The target is a PRD domain-containing protein from Paenibacillus.

Target sequence: MRIEERTEAVADIVSRLDAEPGEKELVASLLHDTLRAAADAGVALTPEQRLGVGTHMLAAVRRGASREVLPPVGTDTLEQVSRTALDLSRSILEPFAAAQGYEWNDTEVLLLAVHFEAAMEG

Starting binder sequence: MSLDEWLRILREEKRNHPERIGEIVDQIIDEFKGEDPLAQQVIYEILFYFMPNHPRLQELLREVQ

A model of the two together, with the target as the first chain:
Amino acid sequence: MRIEERTEAVADIVSRLDAEPGEKELVASLLHDTLRAAADAGVALTPEQRLGVGTHMLAAVRRGASREVLPPVGTDTLEQVSRTALDLSRSILEPFAAAQGYEWNDTEVLLLAVHFEAAMEG
Amino acid sequence: MSLDEWLRILREEKRNHPERIGEIVDQIIDEFKGEDPLAQQVIYEILFYFMPNHPRLQELLREVQ
């Protein structure tokens, strides 16, 4: 996906979210990073899959801001998803969480990875 | 039963008996019905990967979002 197409997809998705402007700004940044990283990794997302990722990212931003931490998952659960999907998810979430001061655990990594795993199978 | 054990069961059933996935999803939903909404969100999103067209699951994801 080219940069211009990615920018348009992000704007379209964010416009559909029922969210505050500050939340939309954060989701737009995170989704931009997500689509760039997916494209670099050769993971193709359909428009519907991109919207699903955007909706998920809004929920994740809200959890980060409110300091709501998802229940922890074990190493065995993380192993149910491919290393490629987990690595891609970490590469997106860890820098963003560090920049925002969010406490996202491995469960957040897993949930985004599931979206990539679904895209790679499709 | 733990989430890890359910996921192993789902992977085996998807491979061997894909027609049974709906029933397994129902069992998991029932087992975690009393869980915290955040825990439910995790479980339901994982189940969505296995059967995105499950009618009960689609409704539950709407409610926890």

All structures and binding effects described here are predicted by computation; none is measured.

Problem: In the binder's first helix, Lys14 forms a salt bridge with target Glu121. Is predicted binding lower or higher after changing Lys14 to Tyr?

Solution: Lower, so the starting design remains the template, the best design so far. The variant cannot be placed reliably, but losing a charge pair with nothing to replace it may be the cost.

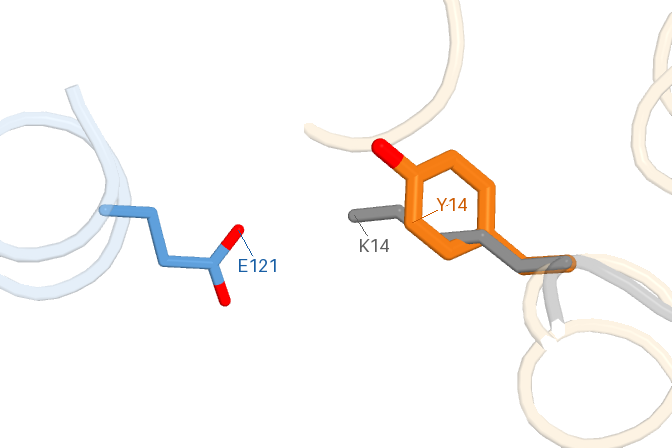
Lys14 to Tyr, overlaid on the template's pose near target Glu121, with the old side chain gray, the new orange and target residues blue. These views use one predicted model apiece and draw its polar contacts as dashes; the text counts only contacts that most of the models share.

Problem: This step changes first-helix Asp4 to Asn and Arg8 to Gln. Asp4 hydrogen-bonds to target Thr77 and lies against the like-charged Asp76; Arg8 grazes target Gln80. Is modelled binding tighter or looser than the template's?

Solution: Neither; it roughly matches, and the template stays. Asn4 hydrogen-bonds to target Gln80 instead, Gln8 still grazes it, and binder Leu7 loses contact with it. Gains and losses may cancel.

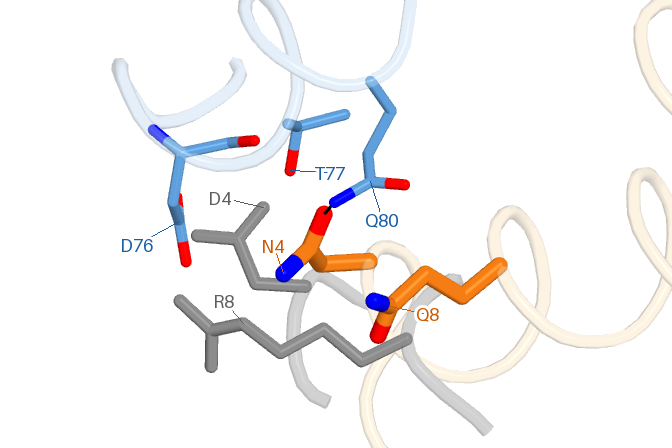
Asp4 to Asn and Arg8 to Gln, near target Asp76, Thr77 and Gln80.

Problem: Binder Leu7 rests against target Thr77 and Gln80, which binder Arg8 brushes. With Leu7 to Ile and Arg8 to Glu, is the variant predicted to bind less well?

Solution: No, about as well, and the template stays. Its pose is uncertain, so contacts offer no explanation.

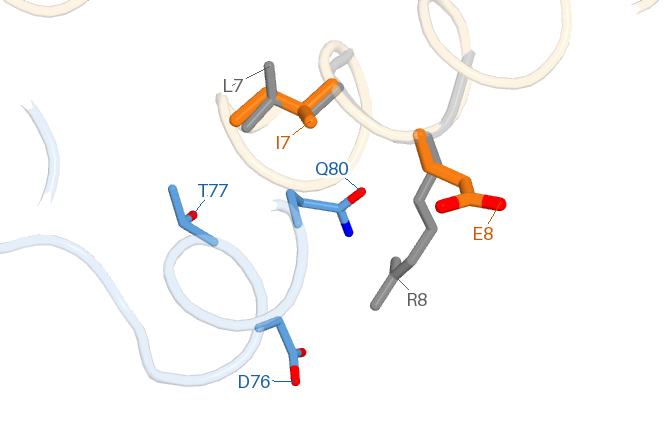
Leu7 to Ile and Arg8 to Glu, overlaid on the template's pose near target Thr77 and Gln80.

Problem: Binder Asp4 sits against target Asp76 and hydrogen-bonds to Thr77. Is Asp4 to Ala better, worse or the same for predicted binding?

Solution: Better, and this becomes the template. Ala4 touches both target residues without hydrogen bonds. Relief of charge repulsion probably helps, and small size may too, since the Asn variant gained nothing.

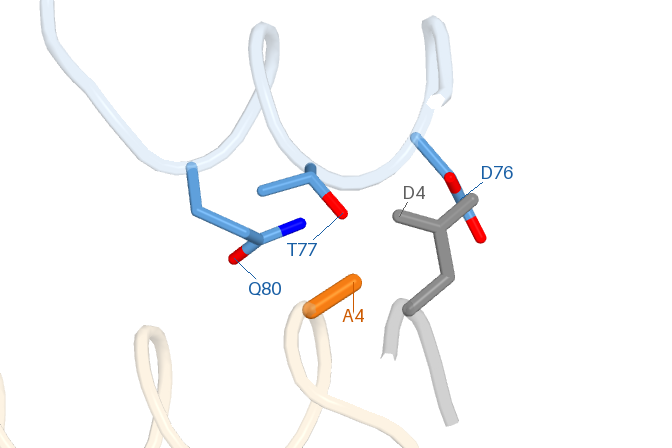
Asp4 to Ala, near target Asp76, Thr77 and Gln80.

Problem: Binder Ala4 touches target Asp76 and Thr77, while third-helix Gln41 skims target Arg63. Is computed binding lower or higher after Ala4 to Asp and Gln41 to Arg?

Solution: Lower, and both changes are dropped. The pose is unreliable, but each change could put like charges together.

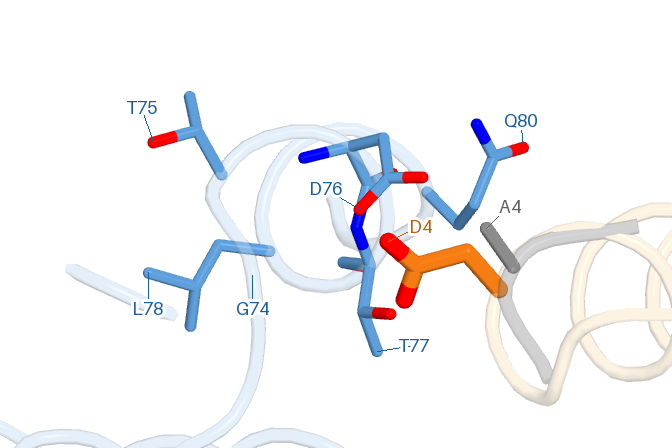
Ala4 to Asp, overlaid on the template's pose near target Asp76 and Thr77.

Problem: First-helix Leu3 touches target Thr77, and third-helix Val42 nestles against target Leu70 and Thr107. Do Leu3 to Lys and Val42 to Leu make a tighter or looser predicted binder?

Solution: Much looser, so neither is kept. No dependable pose emerges. Leucine may crowd valine's niche, or lysine may spoil a nonpolar contact.

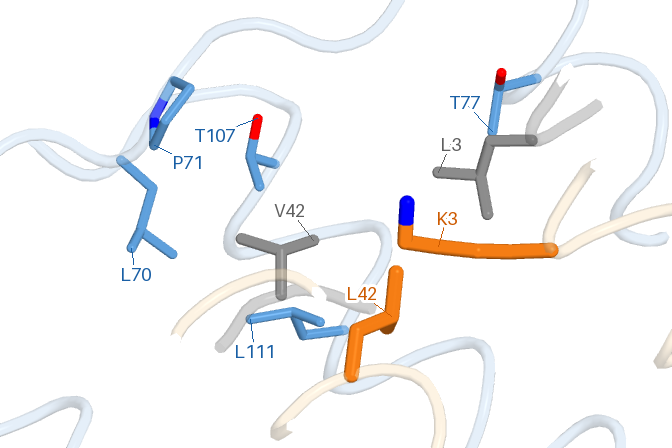
Val42 to Leu and Leu3 to Lys, near target Leu70, Thr77 and Thr107.

Problem: First-helix Arg11 forms salt bridges with target Glu117 and Glu121 and hydrogen-bonds to the Gln80 backbone; binder Gln41 skims target Arg63. With Arg11 to Asp and Gln41 to His, is the variant expected to bind less well?

Solution: Yes, less well, and the template stays. The pose is uncertain. An acid facing two glutamates plausibly repels them, though His41 may contribute.

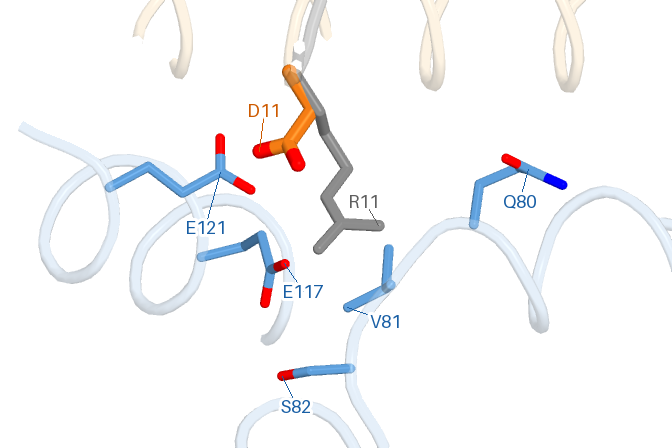
Arg11 to Asp, overlaid on the template's pose near target Gln80, Glu117 and Glu121.

Problem: Binder Ala4 touches target Asp76 and Thr77. Third-helix Tyr49 lies against target Val114 and His115, hydrogen-bonding to the latter. Is predicted binding better, worse or the same with Ala4 to Glu and Tyr49 to Phe?

Solution: Worse, and both are discarded. Without a trustworthy pose, one suspect is the acid returning beside target Asp76; another is a ring that stays bulky but cannot hydrogen-bond.

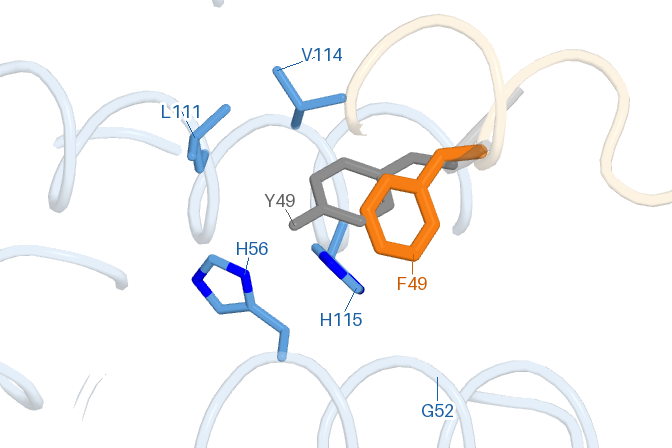
Tyr49 to Phe, near target Val114 and His115.

Problem: Binder Tyr49 touches target Val114 and hydrogen-bonds to His115. Is modelled binding lower or higher after Tyr49 to Val alone?

Solution: Much higher, giving a new template. Val49 still touches both residues, and neighboring binder Phe48 now reaches target Gly52 and His115, although binder Arg11 loses some contact with target Gln80. The smaller side chain probably lets the helix settle more snugly.

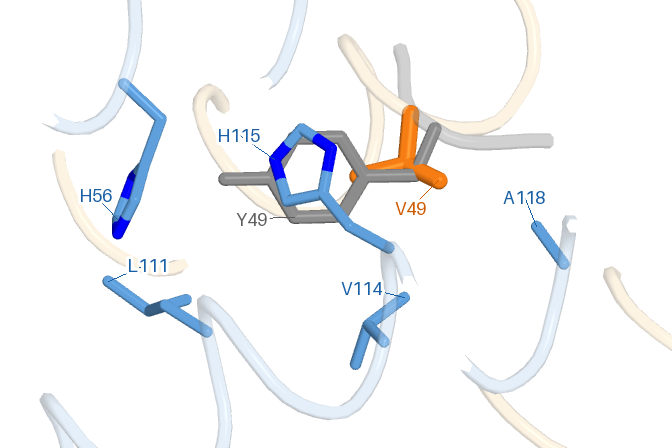
Tyr49 to Val, near target Leu111, Val114 and His115.

Problem: In this template, neither binder Lys14 nor Gly34, in a binder loop, holds a steady target contact. Do Lys14 to Arg and Gly34 to Asp give tighter or looser predicted binding?

Solution: Tighter, and both join the template. Arg14 forms a salt bridge with target Glu121, leans on Ala118 and hydrogen-bonds to its backbone; Asp34 makes no lasting contact. Arginine's reach may help, but this step cannot separate the two changes.

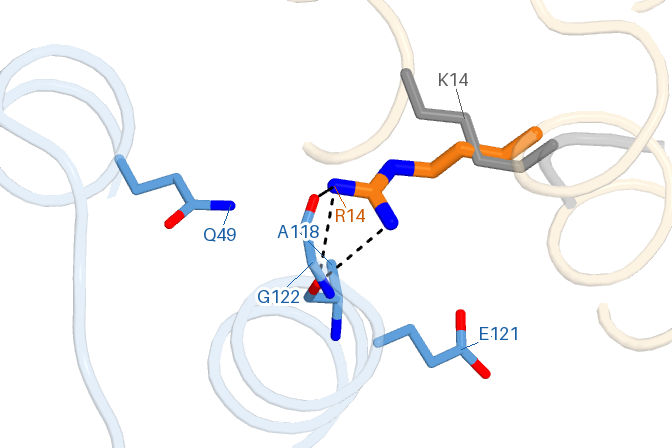
Lys14 to Arg, near target Ala118 and Glu121.

Problem: Binder Leu7 touches target Gln80, and third-helix Leu38 lies against Glu68 and Pro71 in a target loop. With Leu7 to Ala and Leu38 to Glu, is the variant predicted to bind less well?

Solution: Yes, far less well, so the template stays. Ala7 still touches target Gln80, but Glu38 keeps only Pro71, and binder Leu3, Ala4 and Arg11 lose contacts. Repulsion from target Glu68 and reduced nonpolar bulk may both matter.

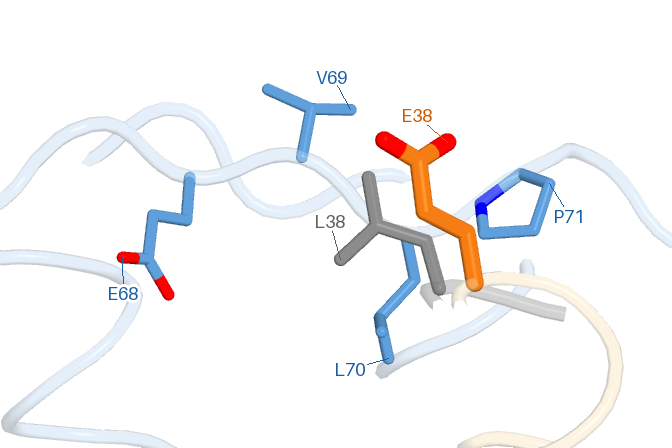
Leu38 to Glu, near target Glu68, Leu70 and Pro71.

Problem: Binder Arg14 engages target Ala118 and Glu121. Is Arg14 to Asn better, worse or the same for computed binding?

Solution: About the same, and Arg14 stays. Asn14 has no steady contact, but binder Arg15 forms a salt bridge with target Glu121, and binder Arg11 leans against that glutamate. These neighbors apparently compensate.

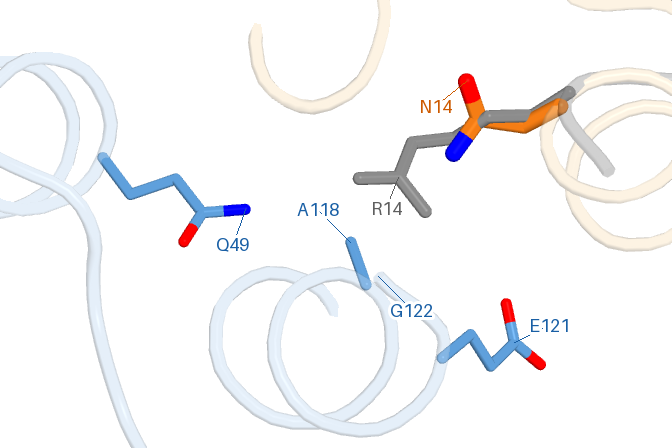
Arg14 to Asn, near target Ala118 and Glu121.

Problem: Third-helix Phe50 rests on target Val114, and the binder's terminal Gln65 brushes target Ala59. Is predicted binding lower or higher after Phe50 to Arg and Gln65 to Ser?

Solution: Lower, and neither is kept. Arg50 touches target Ala118 and pairs with Glu117 and Glu121, while binder Arg11 loses both salt bridges. Ser65 makes no steady contact. The variant may simply shift charge pairs around while sacrificing a hydrophobic contact.

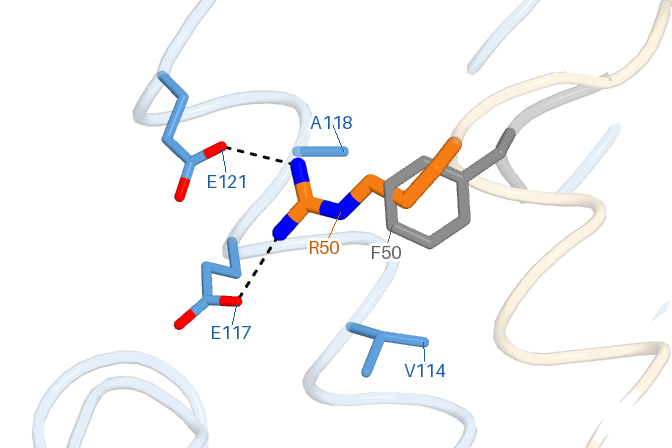
Phe50 to Arg, near target Val114, Glu117 and Glu121.

Problem: Binder Arg14 engages target Ala118 and Glu121; binder Val49 touches target Val114 and His115. Do Arg14 to Phe and Val49 to Phe make modelled binding tighter or looser?

Solution: Far looser, so the template stays. Phe14 only grazes target Ala118, while binder Arg15 takes over Glu121. Phe49 adds contact with target Ala118, but binder Phe48 loses target His115. Renewed bulk at 49 is a likely cause, though Phe14 may share the blame.

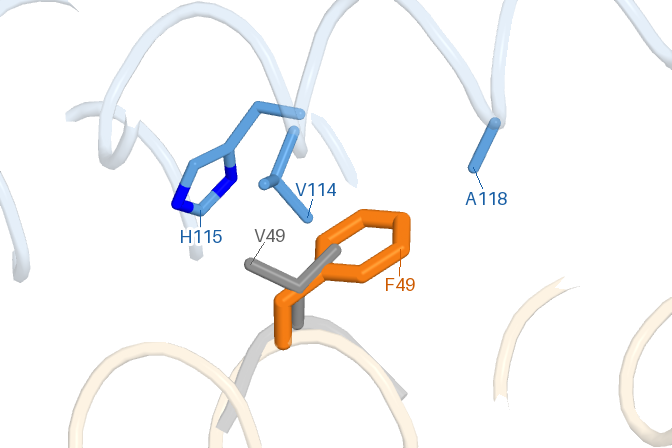
Val49 to Phe, near target Val114, His115 and Ala118.

Problem: Binder Ala4 touches target Asp76 and Thr77. With Ala4 to Gly, is the variant expected to bind less well?

Solution: No, about as well, and Ala4 stays. The Gly4 backbone hydrogen-bonds to target Thr77, and binder Ser2 to target Asp76, perhaps offsetting the lost methyl group.

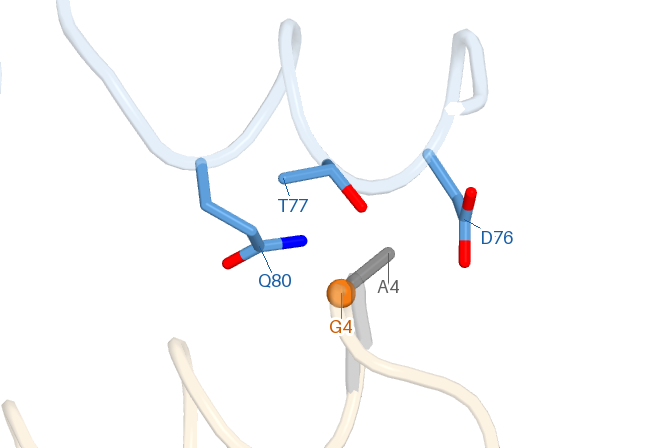
Ala4 to Gly, near target Asp76 and Thr77.

Problem: Binder Leu7 lies against target Gln80. Is Leu7 to Met better, worse or the same for predicted binding?

Solution: Essentially the same, so Leu7 stays. Met7 keeps that contact and binder Ala4 gains it, while binder Arg11 loses target Glu117 and binder Phe50 loses target Val114. A similarly sized nonpolar side chain seems to serve.

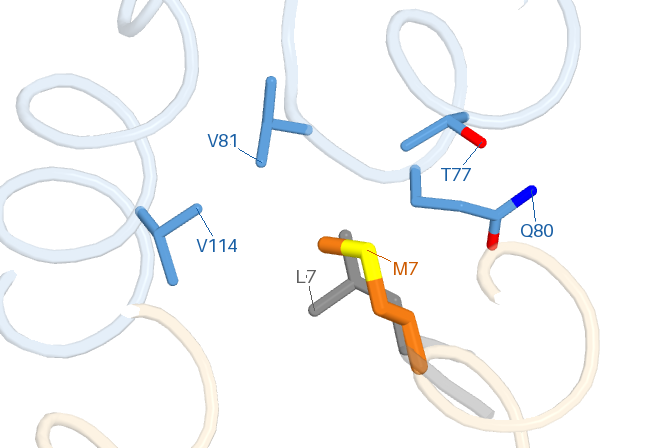
Leu7 to Met, near target Thr77 and Gln80.

Problem: Binder Leu3 touches target Thr77; binder Arg11 bonds to target Gln80, Glu117 and Glu121. Is computed binding lower or higher after Leu3 to Phe and Arg11 to Phe?

Solution: Neither; it is about level, and the template stays. Phe3 just skims target Thr77, and Phe11 lies across target Glu117, Ala118 and Glu121. Binder Arg15 pairs with target Glu121 and binder Ile46 reaches target Val114, while binder Phe48 loses target His115. The new contacts may balance the lost ones.

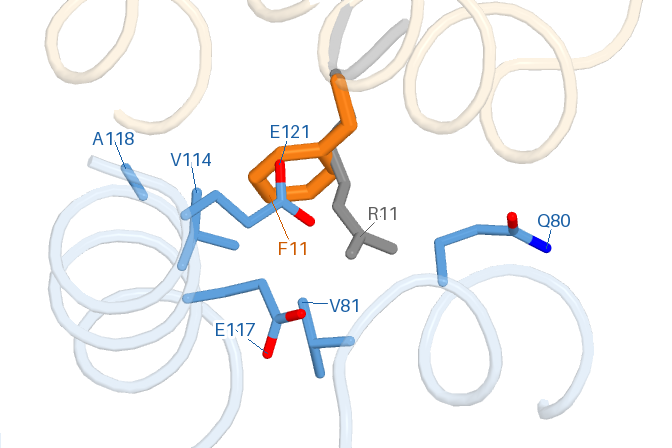
Arg11 to Phe, near target Glu117, Ala118 and Glu121.

The best design carries Asp4 to Ala, Lys14 to Arg, Gly34 to Asp and Tyr49 to Val. It is predicted to bind far better than the start, with a confidently modelled interface.

Final binder sequence: MSLAEWLRILREERRNHPERIGEIVDQIIDEFKDEDPLAQQVIYEILFVFMPNHPRLQELLREVQ

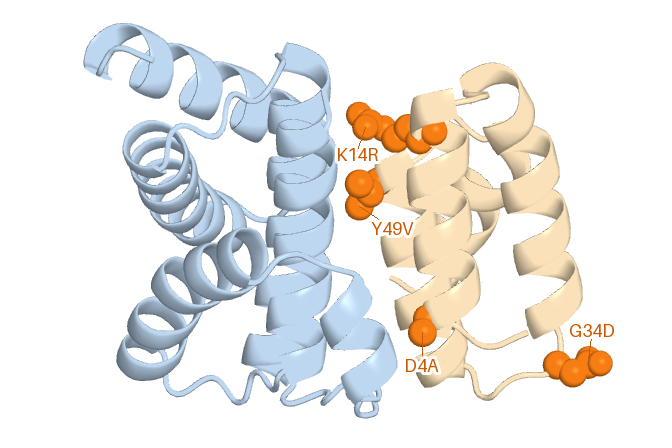
The final complex, with the target pale blue, the binder pale orange and side chains that differ from the start as orange spheres.

The predictions favor a largely nonpolar third helix. Binder Leu38 and Val42 meet the target loop around Pro71, Ile46 meets target Leu111, and Phe48, Val49 and Phe50 cover target Gly52, Val114 and His115. Binder Glu45 adds polar links to target His56 and Arg63. Compact valine at 49 gives the largest predicted gain.

On the first helix, they favor a small, uncharged residue at 4, a medium nonpolar one at 7, and a positive charge within reach of target Glu121, supplied from 11, 14 or 15. They argue against acids at binder positions 4, 11 and 38, aromatic rings at 14 and 49, leucine at 42, lysine at 3, and arginine at 41 or 50, although most of these warnings rest on paired changes.